# Editing a nanobody against the toxin RelE

Our target is the addiction module toxin RelE, from Gammaproteobacteria.

Here is its sequence: MAEKRRVTQTLTFKKALKKLKSNQKKDLDKAVNTLLENPLMGKQKKGDLSDLRVHKFTMAKQLTLLGYKYEDGELVLRLITFGSHNIMGVC

And here is our starting binder, a nanobody numbered sequentially along its chain: QVQLQESGGGLVQAGGSLRLSCAASGSIFSIINMGWYRQAPGKQRELVAVISKKTANYADSVKGRFTISRDNAKNTVYLQMDSLRPEDTAVYYCNAFVNLGGYTGYWGQGTQVTVSS

This is the structural model for those sequences.
Amino acid sequence: MAEKRRVTQTLTFKKALKKLKSNQKKDLDKAVNTLLENPLMGKQKKGDLSDLRVHKFTMAKQLTLLGYKYEDGELVLRLITFGSHNIMGVC
Amino acid sequence: QVQLQESGGGLVQAGGSLRLSCAASGSIFSIINMGWYRQAPGKQRELVAVISKKTANYADSVKGRFTISRDNAKNTVYLQMDSLRPEDTAVYYCNAFVNLGGYTGYWGQGTQVTVSS
Repeated sequence: MAEKRRVTQTLTFKKALKKLKSNQKKDLDKAVNTLLENPLMGKQKKGDLSDLRVHKFTMAKQLTLLGYKYEDGELVLRLITFGSHNIMGVC
Repeated sequence: QVQLQESGGGLVQAGGSLRLSCAASGSIFSIINMGWYRQAPGKQRELVAVISKKTANYADSVKGRFTISRDNAKNTVYLQMDSLRPEDTAVYYCNAFVNLGGYTGYWGQGTQVTVSS
């Protein structure tokens, strides 16, 4: 039975998730749900980071970047960073 | 730790209606979305409808005929299926996507819907 829309998470992402307050988690849940509906919407990085996509959203009134990978029906949530920082892949 | 129980399937004539229910139980912290998928014999499982807190989305093949709704107090999702066609014949699976210290999806066992011509 083929499973559609598999989601996994890196240790880096899980550590960030544990630090979030309740209102931040609610905003992150919405962003993750948006990616589940349209996993290609995040801006794809170039070069050696071409498998990394970045989704911008607002988390508790702060601009937030969600780094992820989407391939072969699998969504991998990789990192969360704040502000106007550019995600340079696995920097 | 989350269990999903579907009900409401059965045999119905084309043009008829069925209402599916799916109740979620267990250690549920936050349900992000719930939905219905279906699998016909020899085919891959496909999305039918999904509902989050704010929006519902439908496969093109069921838009206008099926309606998904959610009762948050009961952690239950419903699929009202109207104007049923023989091509809607499939096993229908409930799905819930939750945040339990990480994002995880759960599946029900499925309920058979058979639409006769």

Every structure and binding effect we discuss is a computer prediction, not a measurement.

## Trial 1: Gly102 to Leu

Predicted binding after Gly102 to Leu is worse than that of the parent sequence, our best design so far. This glycine, in the binder's CDR3 loop, only grazes the target's Gln9 and Leu17. With leucine, no reliable binding pose emerges, perhaps because the loop needs glycine's flexibility or small size.

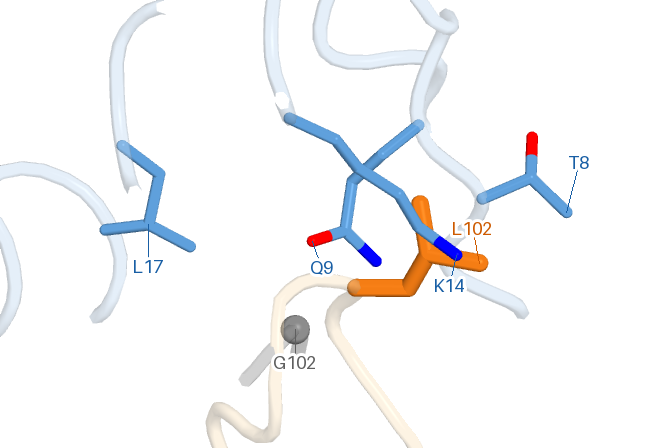
Gly102 to Leu, overlaid on the parent pose near target Gln9 and Leu17, with the old residue gray, the new orange and the target's blue. Throughout, dashed lines are the polar contacts of just the one model drawn; the discussion ignores those that don't recur across predictions.

## Trial 2: Phe97 to Trp

Phe97 to Trp versus the parent sequence: the predicted advantage goes to the parent. Phe97, also in CDR3, rests against a hydrophobic patch formed by the target's Val7, Val32 and Leu36. Tryptophan keeps the aromatic character but may be too bulky, and its pose is uncertain.

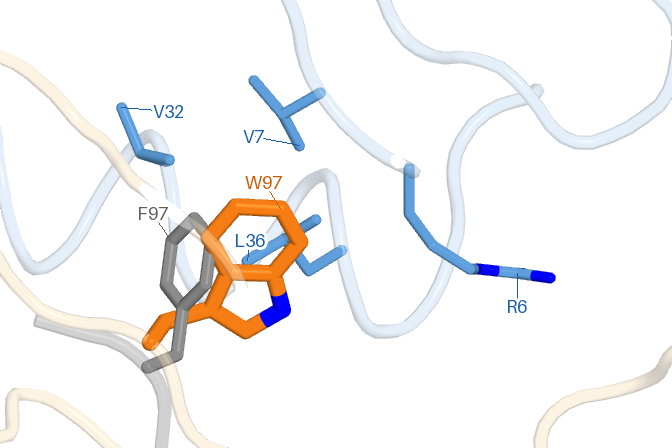
Phe97 to Trp beside target Val7, Val32 and Leu36.

## Trial 3: Ser52 to Asn and Gly101 to Arg

The binder with Ser52 to Asn and Gly101 to Arg is expected to bind less avidly than the parent sequence. Ser52, in CDR2, brushes target Asn33, while Gly101, in CDR3, brushes target Leu17. Such faint contacts don't explain the loss, and we have no dependable new pose to inspect.

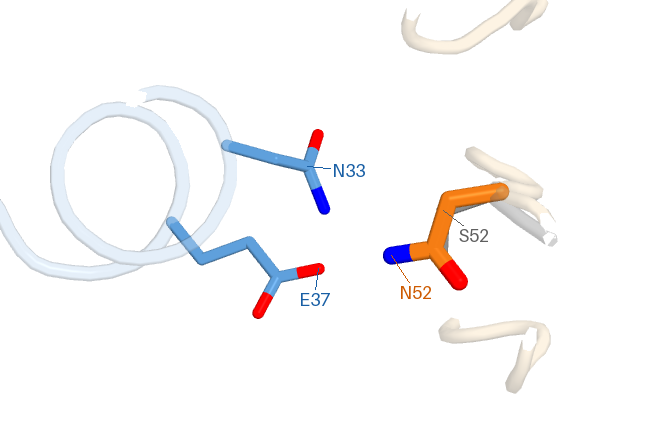
Ser52 to Asn, overlaid on the parent pose near target Asn33 and Glu37.

## Trial 4: Phe97 to Ser

Now we evaluate Phe97 to Ser, and the prediction is a looser binder than the parent sequence. The variant cannot be placed with confidence. A small, polar serine probably leaves bare the patch that the ring covers, target Val7, Val32 and Leu36.

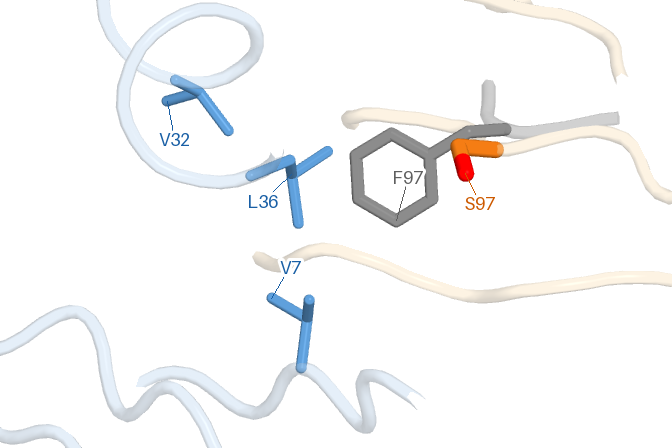
Phe97 to Ser, overlaid on the parent pose near target Val7, Val32 and Leu36.

## Trial 5: Tyr103 to Leu

Computed binding after Tyr103 to Leu is worse than that of the parent sequence. This CDR3 tyrosine nestles among the target's Gln9, Phe13, Leu28, Asp29, Val32 and Leu77. It also hydrogen-bonds to Asp29 and, through the backbone, to Gln9. Leucine gives no settled pose, plausibly because it offers neither the broad ring nor the hydroxyl.

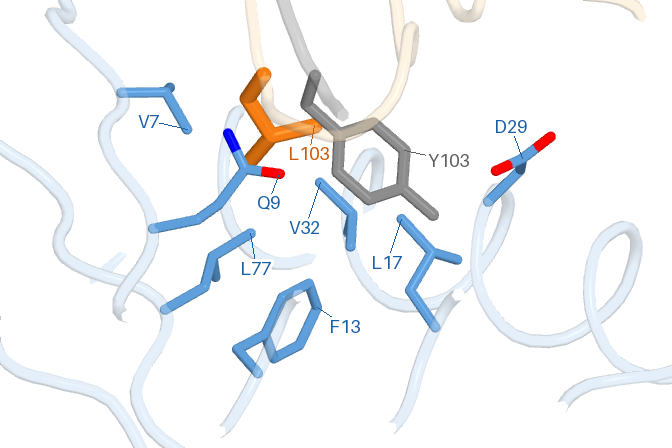
Tyr103 to Leu, overlaid on the parent pose near target Phe13, Asp29 and Val32.

## Trial 6: Asn33 to Val and Gly101 to Lys

Asn33 to Val with Gly101 to Lys, against the parent sequence: the prediction favors the parent. The binder's Asn33, in CDR1, hydrogen-bonds to a target residue that is also Asn33. Valine's side chain cannot do that. Still, the pose is unresolved, and the lysine, replacing a glycine near target Leu17, could share the blame.

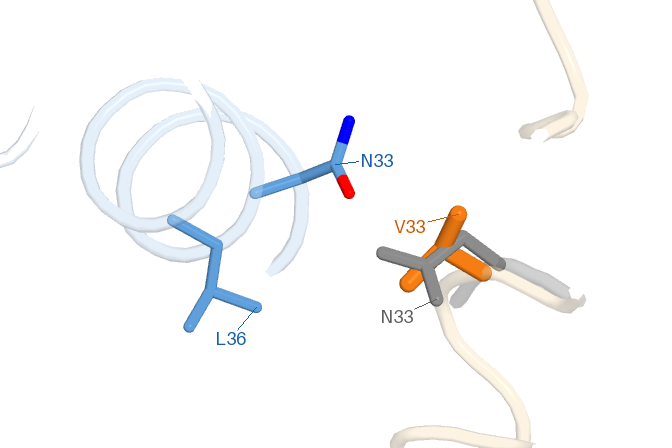
Binder Asn33 to Val, overlaid on the parent pose near target Asn33 and Leu36.

## Trial 7: Ile32 to Val

The binder with Ile32 to Val is expected to bind about as avidly as the parent sequence. Either CDR1 side chain leans on target Asp29 and Asn33, so isoleucine's extra carbon seems dispensable. The variant also brings binder Lys53 near the similarly charged target Lys26. We keep the starting sequence.

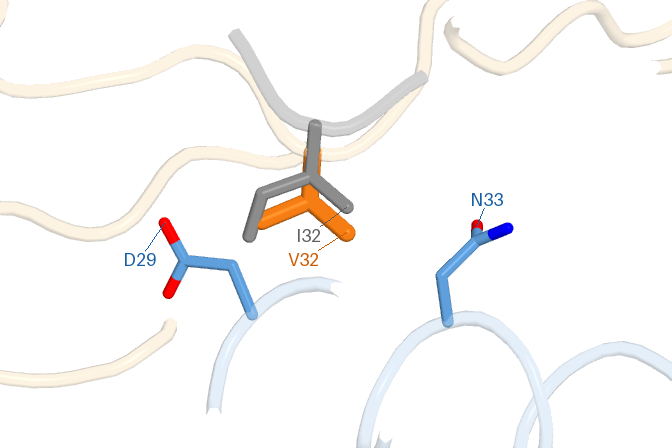
Ile32 to Val beside target Asp29 and Asn33.

## Trial 8: Asn57 to Lys

Next we evaluate Asn57 to Lys, and the prediction is a tighter binder than the parent sequence. Asn57, in CDR2, hydrogen-bonds to target Glu37. Lysine turns that contact into a salt bridge, and the pairing of opposite charges likely explains the gain. Binder Tyr103 also picks up a hydrogen bond to the backbone of target Asp29. We carry Lys57 forward.

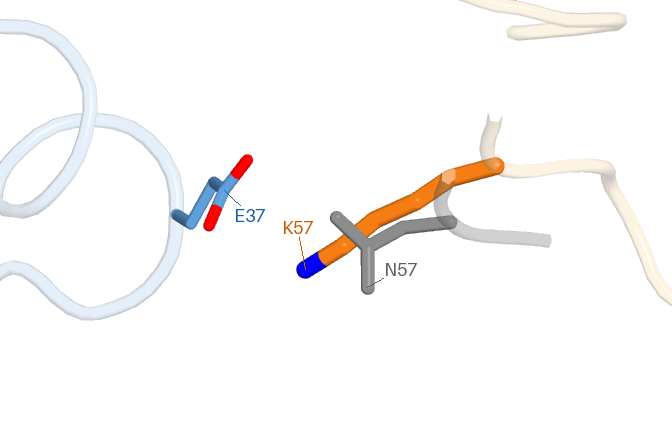
Asn57 to Lys beside target Glu37.

## Trial 9: Asn33 to Leu

Modelled binding after Asn33 to Leu is far worse than that of the new parent sequence. Leucine is roughly asparagine's size but lacks the amide for hydrogen bonding to target Asn33. No trustworthy pose appears, and we can infer that polarity matters here.

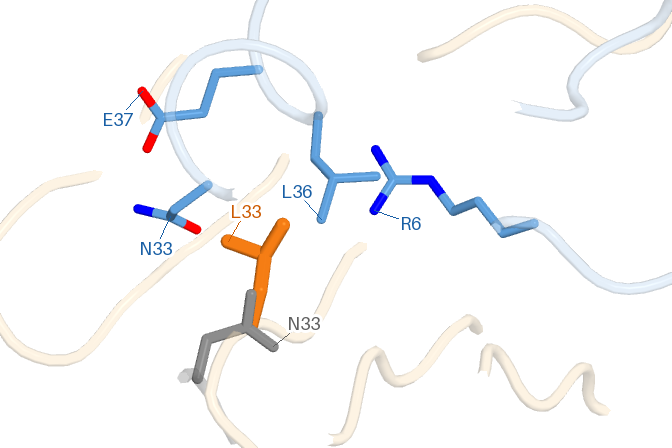
Binder Asn33 to Leu beside target Asn33, Leu36 and Glu37.

## Trial 10: Ser30 to Pro and Tyr103 to Phe

Ser30 to Pro with Tyr103 to Phe, versus the parent sequence: a large predicted advantage to the parent. Ser30, in CDR1, and Tyr103 both hydrogen-bond to target Asp29, and these edits remove their hydroxyls. Proline may also distort the loop. The pose is uncertain, and we cannot separate the effects.

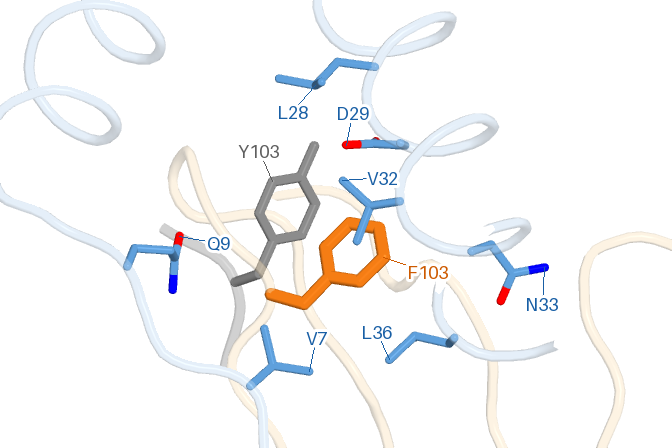
Tyr103 to Phe, overlaid on the parent pose near target Gln9, Asp29 and Val32.

## Trial 11: Asn33 to Ile

The binder with Asn33 to Ile is expected to bind less avidly than the parent sequence. Like valine and leucine, isoleucine yields no convincing pose. The likely common thread is the loss of the hydrogen bond to target Asn33.

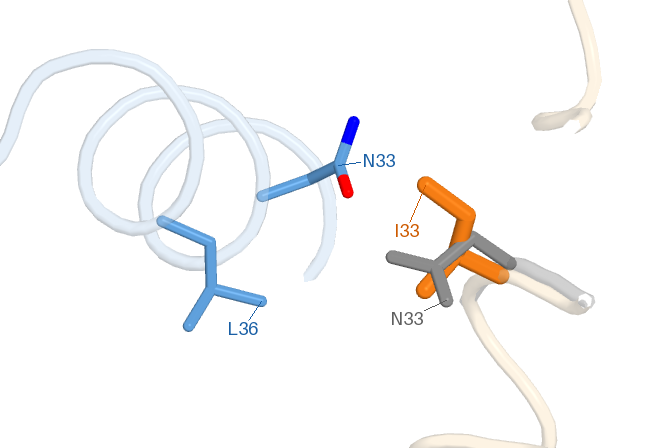
Binder Asn33 to Ile, overlaid on the parent pose near target Asn33 and Leu36.

## Trial 12: Phe97 to Tyr and Asn99 to Arg

Here we evaluate Phe97 to Tyr with Asn99 to Arg, and the prediction is a far tighter binder than the parent sequence. Tyrosine keeps the ring against target Val7 and Leu36 and adds a hydrogen bond to the backbone of target Arg5. Nearby in CDR3, arginine replaces Asn99's hydrogen bond to target Asp29 with a salt bridge. Its long side chain also lies along target Leu17 and Lys25, despite that lysine's like charge.

Elsewhere, binder Ile32 and Asn33 engage target Asn33 more fully, and binder Val50 meets target Glu37. Binder Ser30 loses its hydrogen bond to target Asp29, and binder Tyr103 its bond to that residue's backbone. Either edit could drive the gain, and we carry both forward.

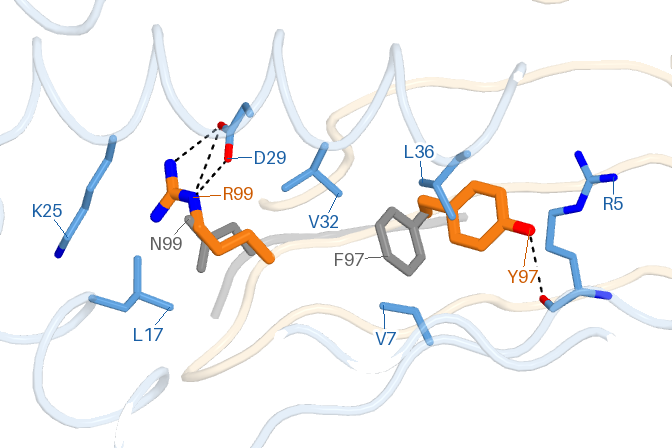
Phe97 to Tyr and Asn99 to Arg among target Arg5, Val7, Leu17, Lys25, Asp29 and Leu36.

## Trial 13: Tyr97 to Phe and Tyr103 to Ile

Predicted binding after Tyr97 to Phe and Tyr103 to Ile is far worse than that of the updated parent sequence. We give up the hydroxyl that reaches target Arg5, along with the ring seated among target Phe13, Leu28 and Val32. Both losses may count, though no clear pose shows how.

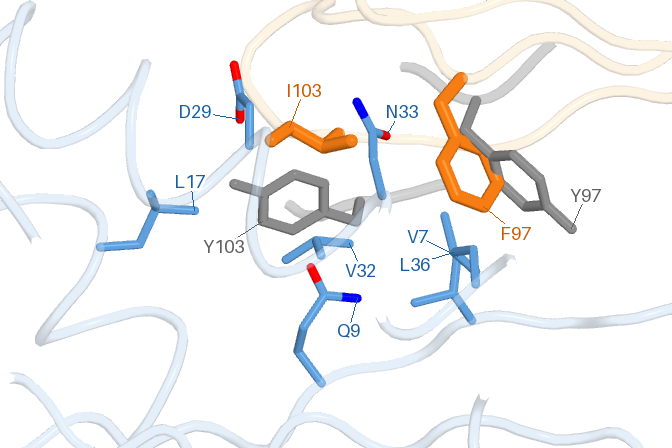
Tyr97 to Phe and Tyr103 to Ile, overlaid on the parent pose near target Val7, Asp29 and Val32.

## Trial 14: Tyr97 to Arg

Tyr97 to Arg versus the parent sequence: the prediction strongly favors the parent. The variant's placement is doubtful. Arginine can donate hydrogen bonds, but a flexible, charged chain is probably a poor substitute for a ring against target Val7 and Leu36.

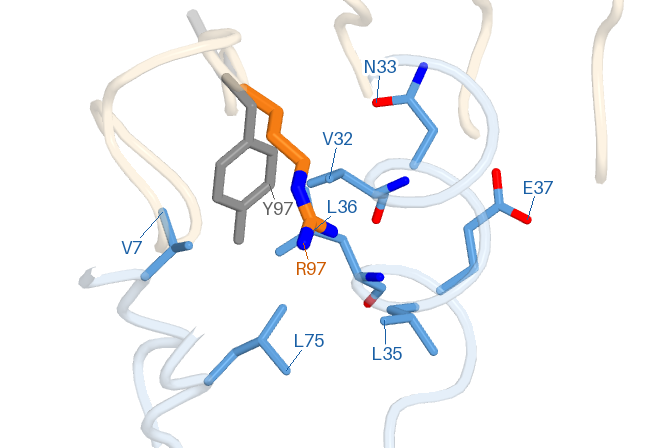
Tyr97 to Arg, overlaid on the parent pose near target Val7, Val32 and Leu36.

## Trial 15: Gly102 to Thr and Gly105 to Val

The binder with Gly102 to Thr and Gly105 to Val is expected to bind far less avidly than the parent sequence. Both CDR3 glycines only skim the target. Thr102 finds no steady partner, and although Val105 meets target Arg5, the pose shifts. Binder Lys57 loses its salt bridge to target Glu37, and binder Ile32 and Asn33 lose their packing against target Asn33. Added bulk in this loop seems to cost contacts elsewhere.

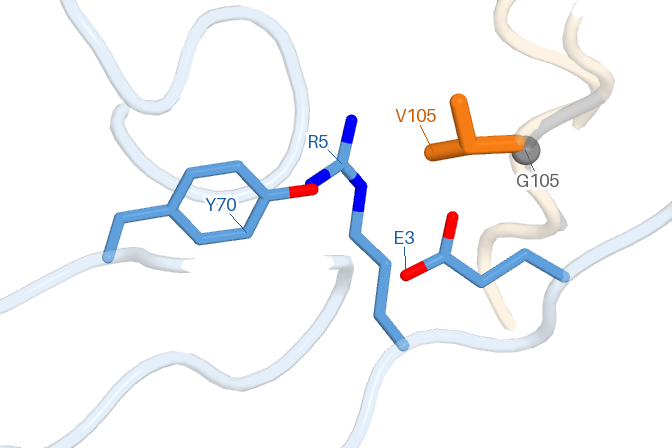
Gly105 to Val near target Glu3, Arg5 and Tyr70, with the parent overlaid on the new pose.

## Trial 16: Asn33 to Asp and Arg99 to Lys

We turn to Asn33 to Asp with Arg99 to Lys, and the prediction is a far looser binder than the parent sequence. Aspartate cannot donate a side-chain hydrogen bond to target Asn33. Lysine keeps the charge that suits target Asp29 but lacks arginine's broad, flat tip. Without a reliable pose, either explanation remains a guess.

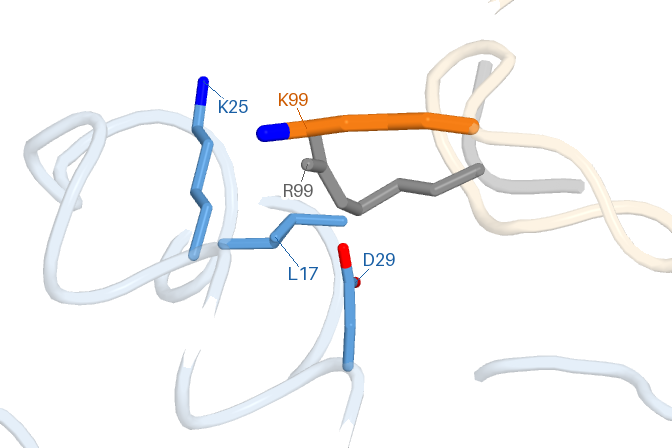
Arg99 to Lys, overlaid on the parent pose near target Leu17, Lys25 and Asp29.

## Trial 17: Tyr103 to Glu

Computed binding after Tyr103 to Glu is far worse than that of the parent sequence. No firm pose emerges. In the ring's place, glutamate would bury a negative charge among hydrophobic target residues and beside target Asp29, and both are likely to be costly.

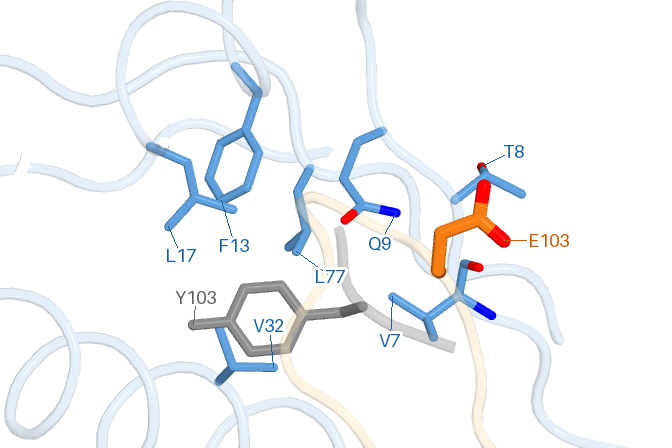
Tyr103 to Glu, overlaid on the parent pose near target Phe13, Val32 and Leu77.

## Trial 18: Gly101 to Ser

Gly101 to Ser versus the parent sequence: a predicted tie. Glycine grazes target Lys14 and Leu17, and serine only Leu17. Binder Asn95 and Tyr97 gain contacts with target Lys4, while binder Ile32, Asn33 and Val50 give up those gained in trial 12. The changes appear to cancel, and we keep glycine.

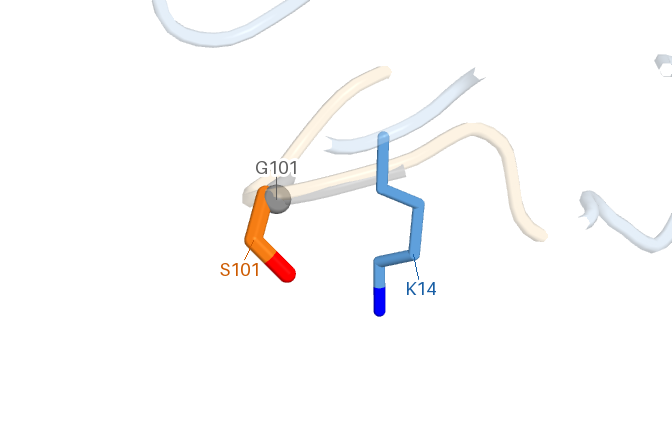
Gly101 to Ser beside target Lys14.

## What RelE wants from a binder

Our best design comes from trial 12 and carries Asn57 to Lys, Phe97 to Tyr and Asn99 to Arg. It is predicted to bind far better than the start, with moderate confidence in the modelled interface.

Here is its sequence: QVQLQESGGGLVQAGGSLRLSCAASGSIFSIINMGWYRQAPGKQRELVAVISKKTAKYADSVKGRFTISRDNAKNTVYLQMDSLRPEDTAVYYCNAYVRLGGYTGYWGQGTQVTVSS

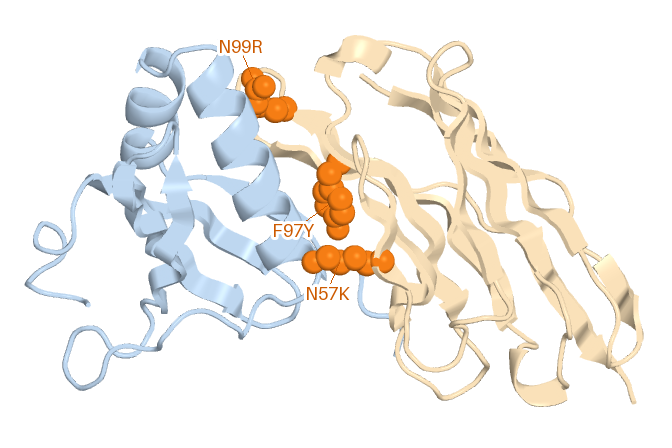
The whole final complex, with the target pale blue, the binder pale orange and side chains that differ from the start as orange spheres.

The predictions favor an aromatic core in the binder's CDR3. Tyr103 fills the hydrophobic site around target Phe13, Leu28 and Val32 while hydrogen-bonding to Asp29, and Tyr97 covers target Val7 and Leu36 while reaching the backbone of Arg5. Around that core they favor positive side chains facing the target's acids: Lys57 for Glu37 and Arg99 for Asp29, though the gain from Arg99 and Tyr97 is seen only jointly. Binder position 33 does best as asparagine, a neutral hydrogen-bonding partner for target Asn33.

On the binder, valine at 32 and serine at 101 are tolerated without gain. The predictions argue against hydrophobic residues at 33, against serine, tryptophan or arginine at 97, against replacing Tyr103, and against adding bulk at Gly102, which seems to matter even though it hardly meets the target.